# An antibody Fv against a PTS sugar transporter

The target is a PTS sugar transporter from Bacillales, possibly a single domain of it: MVLNKSLAKVVVEINETANKFQSSIVIKTDDKTIDAKSILGLTYTVLNSQSFQVEIHGEDEEGAKRAMSHVFWKNNLPIELV

The starting Fv, numbered sequentially along its heavy (H:) and light (L:) chains, with target residues left unprefixed, is: VH: DVQLQESGPSLVKPSQTLSLTCSVTGDIRRAVENSWIRKFPGNRLEYMGYVTNSGKTYYNPSLKSRISITRDTSKNQYYLDLNSVTTEDTATYYCANNYLQYWGQGTLVTVSA VL: DIVLTQSPATLSVTPGNSVSLSCRASQSIEEHLHWYQQKSHESPRLLIKFVKILESGIPSRFSGSGSGTDFTLSINSVETEDFGMYFCQQNYDELPTFGGGTKLEIK

Modelled complex:
Amino acid sequence: MVLNKSLAKVVVEINETANKFQSSIVIKTDDKTIDAKSILGLTYTVLNSQSFQVEIHGEDEEGAKRAMSHVFWKNNLPIELV
Amino acid sequence: DVQLQESGPSLVKPSQTLSLTCSVTGDIRRAVENSWIRKFPGNRLEYMGYVTNSGKTYYNPSLKSRISITRDTSKNQYYLDLNSVTTEDTATYYCANNYLQYWGQGTLVTVSA
Amino acid sequence: DIVLTQSPATLSVTPGNSVSLSCRASQSIEEHLHWYQQKSHESPRLLIKFVKILESGIPSRFSGSGSGTDFTLSINSVETEDFGMYFCQQNYDELPTFGGGTKLEIK
Repeated sequence: MVLNKSLAKVVVEINETANKFQSSIVIKTDDKTIDAKSILGLTYTVLNSQSFQVEIHGEDEEGAKRAMSHVFWKNNLPIELV
Repeated sequence: DVQLQESGPSLVKPSQTLSLTCSVTGDIRRAVENSWIRKFPGNRLEYMGYVTNSGKTYYNPSLKSRISITRDTSKNQYYLDLNSVTTEDTATYYCANNYLQYWGQGTLVTVSA
Repeated sequence: DIVLTQSPATLSVTPGNSVSLSCRASQSIEEHLHWYQQKSHESPRLLIKFVKILESGIPSRFSGSGSGTDFTLSINSVETEDFGMYFCQQNYDELPTFGGGTKLEIK
């Protein structure tokens, strides 16, 4: 798989955002479930999917939900919080 | 791209319910949350609330007792109901998607006896 | 509510000259500041999101800067199609709010 420069920045930004929170942050697509705190899993998912369901649970989950929604929108990626 | 269009009456009497429909077309797979915004005479914009694809809602606290936003997923339509209107609710009403990225053309609603 | 204060209220400019529009927030909103243009009889159009990210199709003469509480929209070499209203908008907290707008008009 070929990771271009702008996509690498998107993956890093999503990963860095996710790692700011104690909550678990899981991204689900049609064929995969990955941990947003894992850079390799996130790279594969962003390369191969057009829609994302994100599940967030933890004591800081409300802040995490807002931050994840905004970083996806910032990078022109649709998101559904489940 | 997502396209939005508002529809509904242009004149509503005080104390009645203002009801508007937002119809969404285009690349609807990328559409997220449907929002309602109004612009008063004098160019003041006010965010009214949203509904998400899963049905979660949020309402501006200033409107919370009077507002309802609902949806019909089979028609890709979203509905604004604002109860007990007064002349102060006269405004241009817009629907929008994707954190206010895509907007409808707007519809002027006048509240007058 | 987070209050956004835009200045000036009206800005008169000759086409070809450059302008800057100010938006100031009542508290830090980090980078959750977005800019819209609204021409007469049109709906608002998103120009810039997250302070400085241009939307697709927006000319590069538009740019944004700032963080925290002070933000600027800059238009380099204003063109005749740029005249209209400009609004800033924040979504840092759950209730989005808008500035009062700056009218950009021909001098």

All structures and binding effects here are computed predictions, not laboratory measurements.

## The binder loops facing W73 and R66

Should Q to V at position H:101 be considered a gain-of-binding variant? No, it is predicted to lose much of its binding. In the starting design, this CDR-H3 glutamine hydrogen-bonds to W73 on a target helix. Valine is shorter and has no polar group to make that bond, which may be why the model can no longer place the binder reliably.

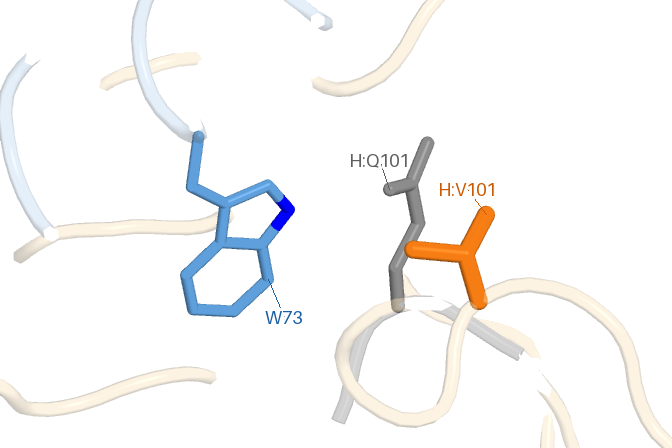
Q to V at position H:101 beside W73, with the old side chain gray, the new one orange and target residues blue. Throughout, dashed lines are the polar contacts of just the one model drawn; a bond that most other predictions lack is treated as absent in the text.

Up, down or flat: how does H to L at position L:34 affect predicted binding? Sharply down. This CDR-L1 histidine rests against W73, and with leucine the complex becomes uncertain. A flat ring probably fits against the tryptophan better than a branched aliphatic side chain does.

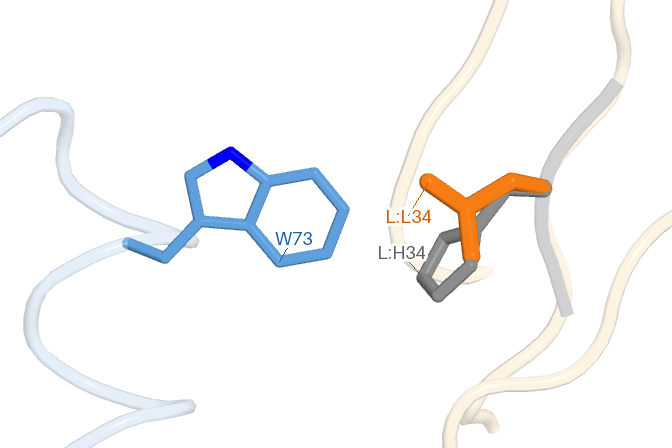
H to L at position L:34, shown with W73.

What does Y to W at position L:92 do to predicted affinity for the target? It leaves it about unchanged. The CDR-L3 tyrosine hydrogen-bonds to R66 through its backbone, whereas the tryptophan only grazes R66, and elsewhere H:R30 loses its packing against P78. The larger ring seems to offer no advantage, so the starting design remains the current lead.

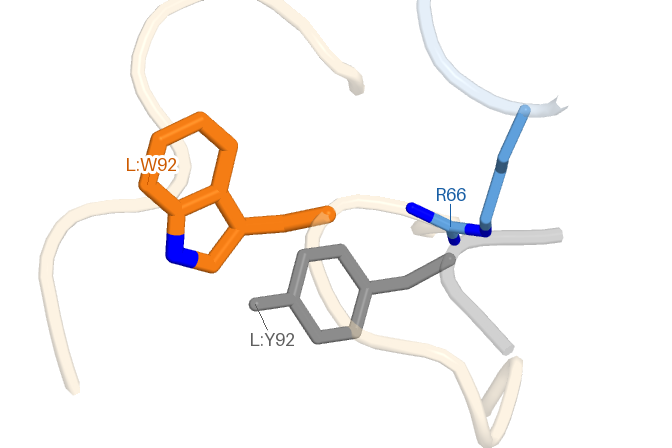
Y to W at position L:92, shown with R66.

What consequence does N to D at position H:98 have for binding? Predicted binding becomes much weaker, with no dependable placement of the binder. This CDR-H3 asparagine hardly reaches W73, so its contacts do not explain the loss. One possibility is that a negative charge disturbs the loop carrying H:Y99 and H:Q101.

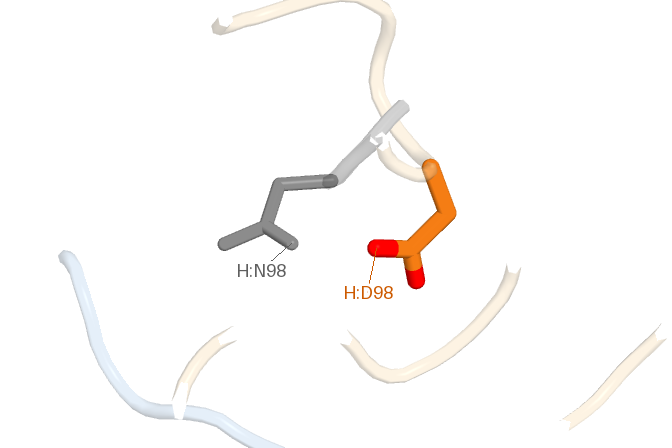
Close-up of N to D at position H:98.

Does Y to T at position H:99 count as a gain-of-binding variant? No, a large loss is predicted. The CDR-H3 tyrosine packs against W73, and with threonine the model finds no convincing arrangement. Threonine keeps a hydroxyl, but it likely lacks the reach and broad surface that the ring supplies.

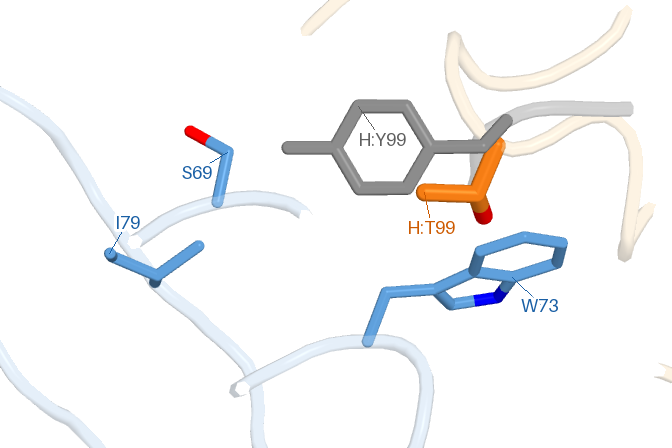
T in place of Y at position H:99, shown with S69, W73 and I79.

Is predicted binding up, down or flat after F to Y at position L:50? Far down. This CDR-L2 phenylalanine lies against H70, W73 and K74, and adding just a hydroxyl leaves the binding mode unresolved. The fit may be too close for an extra atom, particularly a polar one that needs a hydrogen-bond partner.

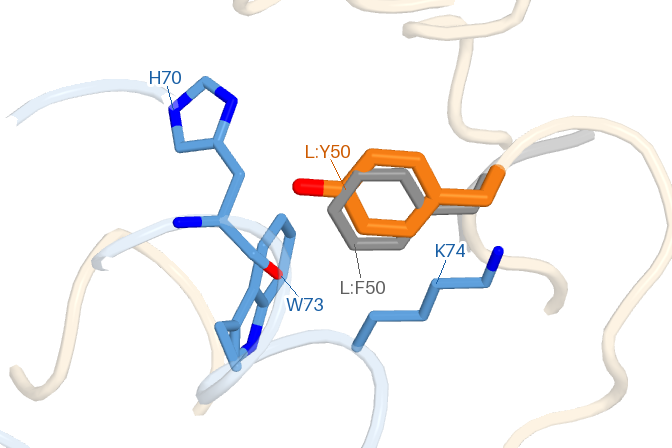
F to Y at position L:50, shown with H70, W73 and K74.

## The heavy-chain loops and the light-chain framework

What does R to S at position H:30 do to predicted affinity? It raises it. The CDR-H1 arginine hydrogen-bonds to the backbone of N76, in a target loop, and packs against P78, while serine makes no lasting contact. Elsewhere, L:H32 loses its hydrogen bond to H70, but H:Y99 now packs against S69 and hydrogen-bonds to it.

Removing the long, charged side chain may let the binder settle better against the helix. This variant becomes the current lead, and H:S30 is carried forward.

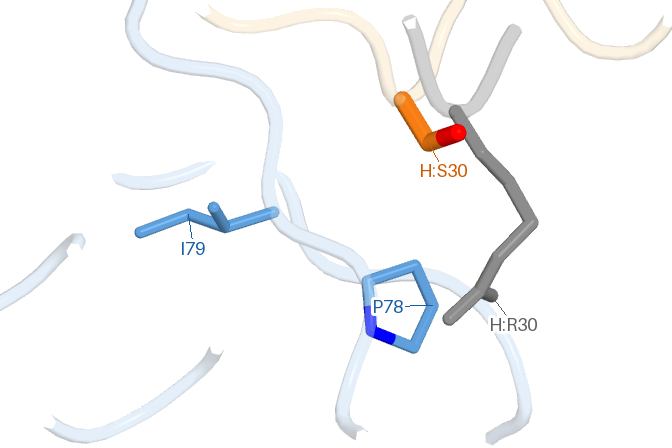
R to S at position H:30, shown with P78 and I79.

What follows for binding from K to N at position H:56? It is predicted to become much weaker. In the current lead, this CDR-H2 lysine forms a salt bridge with the helix residue E62. Asparagine has neither its charge nor its length, and losing either could account for the model's failure to settle on a complex.

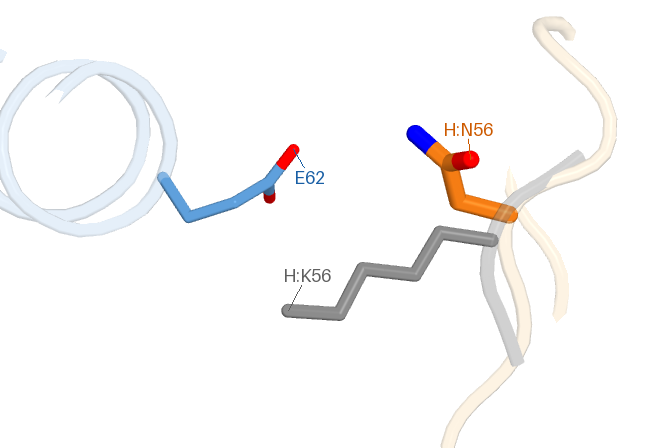
K to N at position H:56, shown with E62.

Should K to N at position L:49 be considered a gain-of-binding variant? No, predicted binding falls steeply. Although it belongs to the framework, this lysine packs against W73 and K74 and hydrogen-bonds to N76 and the backbone of W73. Asparagine can donate hydrogen bonds too, but it is probably too short to reach these partners, and no trustworthy complex emerges.

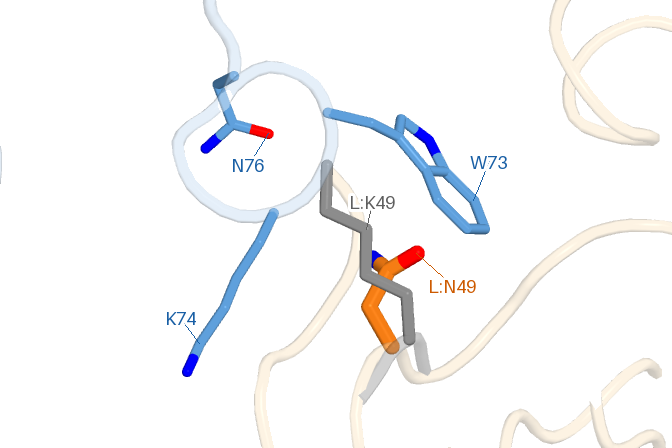
K to N at position L:49, shown with W73, K74 and N76.

Up, down or flat: where does K to D at position L:49 send predicted binding? Well down, and the binder's position is again uncertain. Aspartate might look like a partner for K74, but it cannot replace lysine's hydrogen-bond donor or the long stem that lies along W73. Since neutral asparagine also fares badly, charge reversal is unlikely to be the whole explanation.

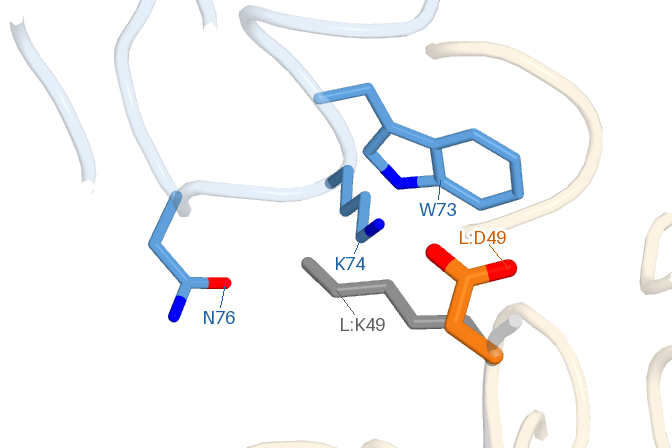
K to D at position L:49, shown with W73, K74 and N76.

What does Y to A at position H:99 do to predicted affinity? It lowers it greatly. In the current lead, the tyrosine hydrogen-bonds to S69 and covers S69, H70 and W73. Alanine leaves only a methyl group, and the model cannot dock the variant with confidence. Together with the threonine result, this suggests that the position needs a large ring.

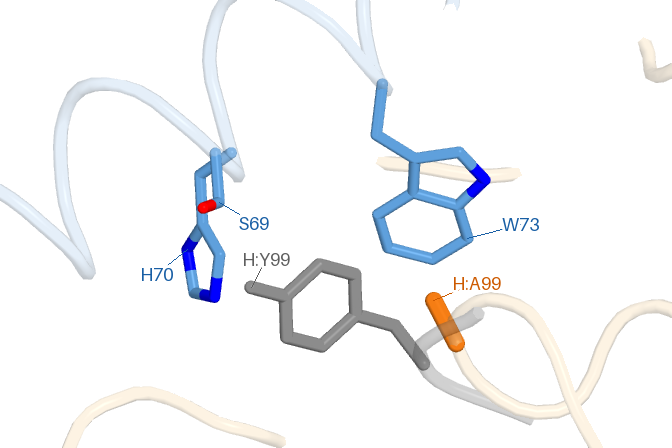
Y to A at position H:99, shown with S69, H70 and W73.

## CDR-L1, CDR-H1 and position L:49

What consequence does H to F at position L:32 have for binding? Predicted binding weakens greatly, and the geometry of the complex is left in doubt. This CDR-L1 histidine only brushes H70 in the current lead, so a lost contact is a poor explanation. A larger, wholly nonpolar ring may sit badly at this spot.

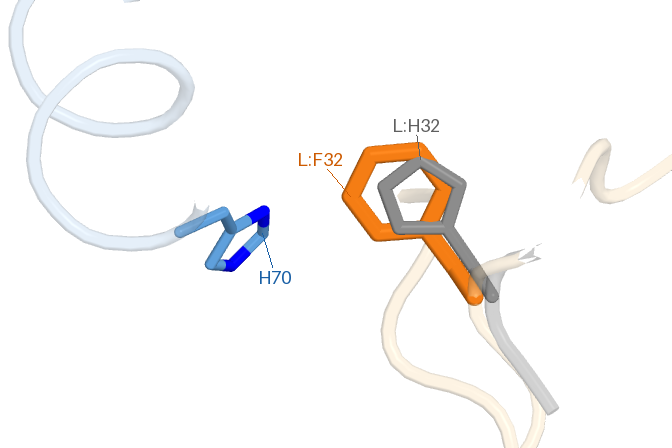
H to F at position L:32, shown with H70.

Is S to G at position H:30 a gain-of-binding variant? No, the predicted effect is roughly neutral. Serine has no persistent target contact, and glycine comes only marginally into contact with I79. The serine hydroxyl thus appears dispensable, and the current lead is kept.

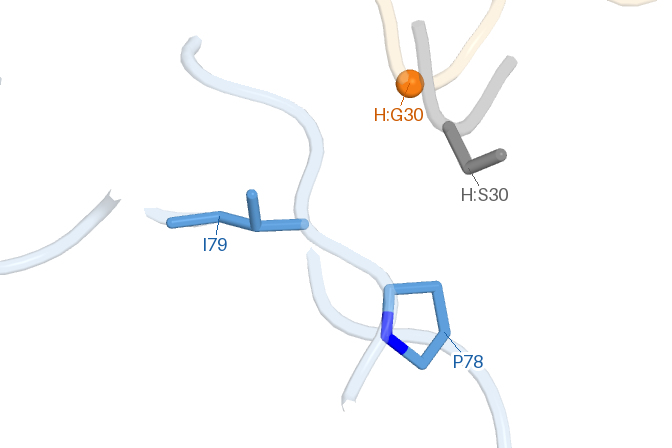
S to G at position H:30, shown with P78 and I79.

Does K to V at position L:49 move predicted binding up, down or leave it flat? It moves it far down, with no clear binding mode. Valine is hydrophobic, but it cannot reproduce lysine's hydrogen bonds to N76 and the W73 backbone. Polar, acidic and nonpolar replacements have all lost out, suggesting a need for length combined with a donor at the tip.

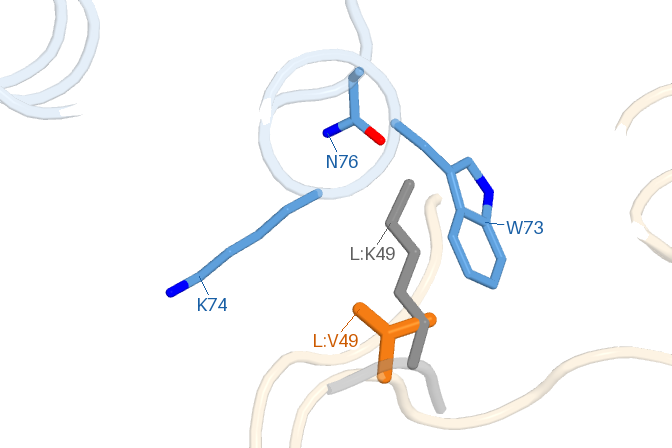
K to V at position L:49, shown with W73, K74 and N76.

What does S to N at position H:30 do to predicted affinity? It leaves it much the same, so serine stays. Asparagine packs against P78, a contact that serine lacks, without a clear benefit. With serine, glycine and asparagine performing alike, the earlier gain probably came from removing arginine.

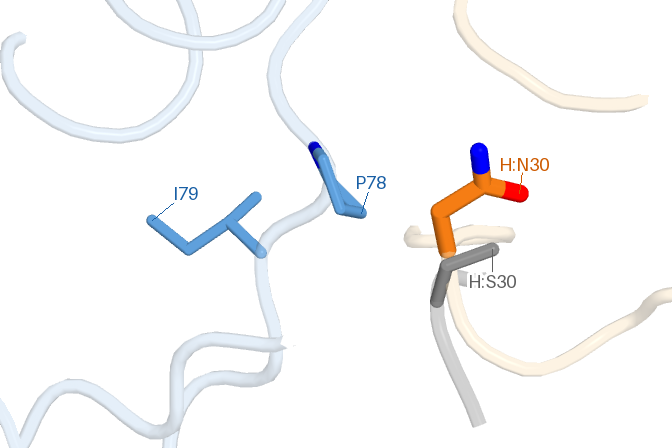
S to N at position H:30, shown with P78 and I79.

## CDR-L3 and the target helix

What consequence does D to G at position L:93 have for binding? Predicted binding becomes stronger. Both residues hydrogen-bond to R66 through the backbone, so this contact does not need the acidic side chain. Across the interface, H:K56 gains packing against E62.

Glycine's flexibility may let CDR-L3 fit more comfortably, although the local contacts do not establish the cause. The variant, carrying H:S30 and L:G93, becomes the current lead.

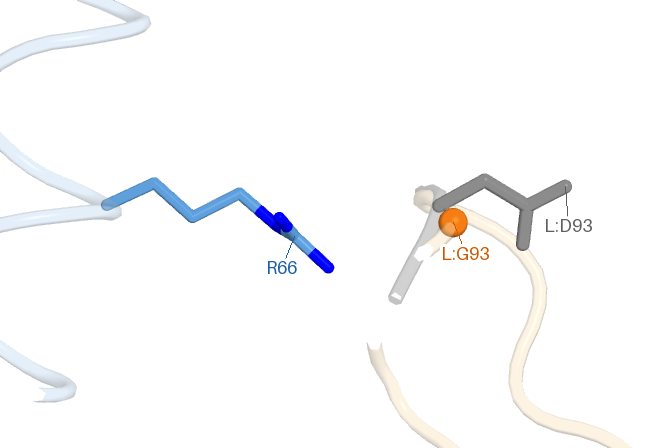
D to G at position L:93, shown with R66.

Should N to D at position L:91 be considered a gain-of-binding variant? Yes, it is predicted to gain binding. Aspartate keeps the asparagine's backbone hydrogen bond to R66 and its packing against H70, and adds a hydrogen bond to H70. A carboxylate is a strong acceptor, which plausibly suits this histidine and the positive surroundings of R66.

Other contacts shift as well. H:V32 and H:N53 now pack against the loop residue L81, and H:S54 hydrogen-bonds to E62, while the H:K56 salt bridge and the L:Y92 backbone bond to R66 are lost. The gain may therefore reflect the overall fit as well as the new bond, and this variant becomes the current lead.

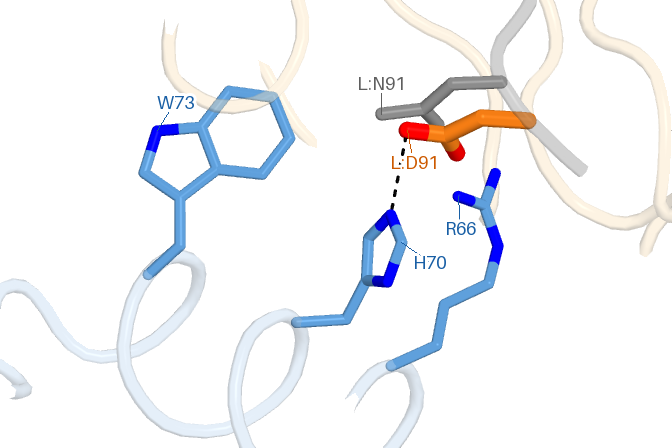
N to D at position L:91, shown with R66, H70 and W73.

## What this target wants from a binder

The best design combines R to S at position H:30, D to G at position L:93 and N to D at position L:91. Its interface is modelled with confidence, and it is predicted to bind far better than the starting design.

Its sequence is: VH: DVQLQESGPSLVKPSQTLSLTCSVTGDIRSAVENSWIRKFPGNRLEYMGYVTNSGKTYYNPSLKSRISITRDTSKNQYYLDLNSVTTEDTATYYCANNYLQYWGQGTLVTVSA VL: DIVLTQSPATLSVTPGNSVSLSCRASQSIEEHLHWYQQKSHESPRLLIKFVKILESGIPSRFSGSGSGTDFTLSINSVETEDFGMYFCQQDYGELPTFGGGTKLEIK

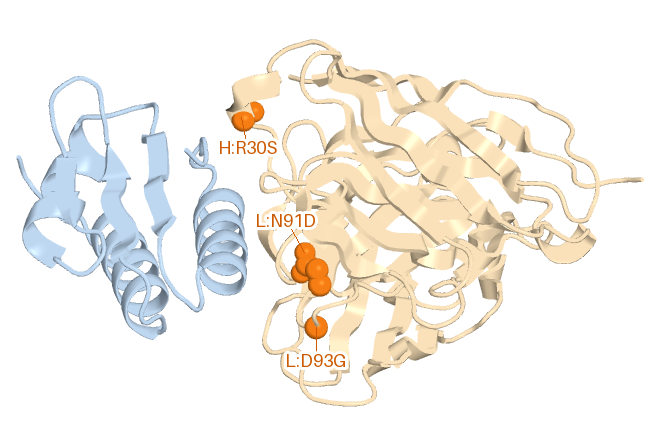
The final complex, with the target pale blue, the binder pale orange and side chains that differ from the start as orange spheres.

The predictions favor a binder that encloses W73 and the neighboring helix residues S69, H70 and K74. They favor rings at H:Y99, L:H34 and L:F50, a hydrogen-bonding glutamine at H:101, and lysine at L:49, long enough to lie along W73 and reach its backbone and N76.

Around this center, the modelled interface pairs acidic binder residues with the helix. L:D91 hydrogen-bonds to H70, and in the final design H:E33 and L:E31 form salt bridges with R66 and K74 respectively, although neither glutamate was varied. CDR-L3 also holds R66 through its backbone, and glycine is preferred to aspartate at L:93. At the edges, H:V32 and H:N53 meet L81, while H:S54 and H:K56 meet E62. Lysine is preferred to asparagine at H:56, even though its salt bridge is absent from the final model. A small, uncharged residue is enough at H:30.

The predictions argue against arginine at H:30, aspartate at H:98, and shorter side chains at H:99, H:101 or L:49. They also caution against seemingly mild changes near W73 and H70, namely tyrosine at L:50, phenylalanine at L:32 and leucine at L:34, where the fit appears to leave little freedom.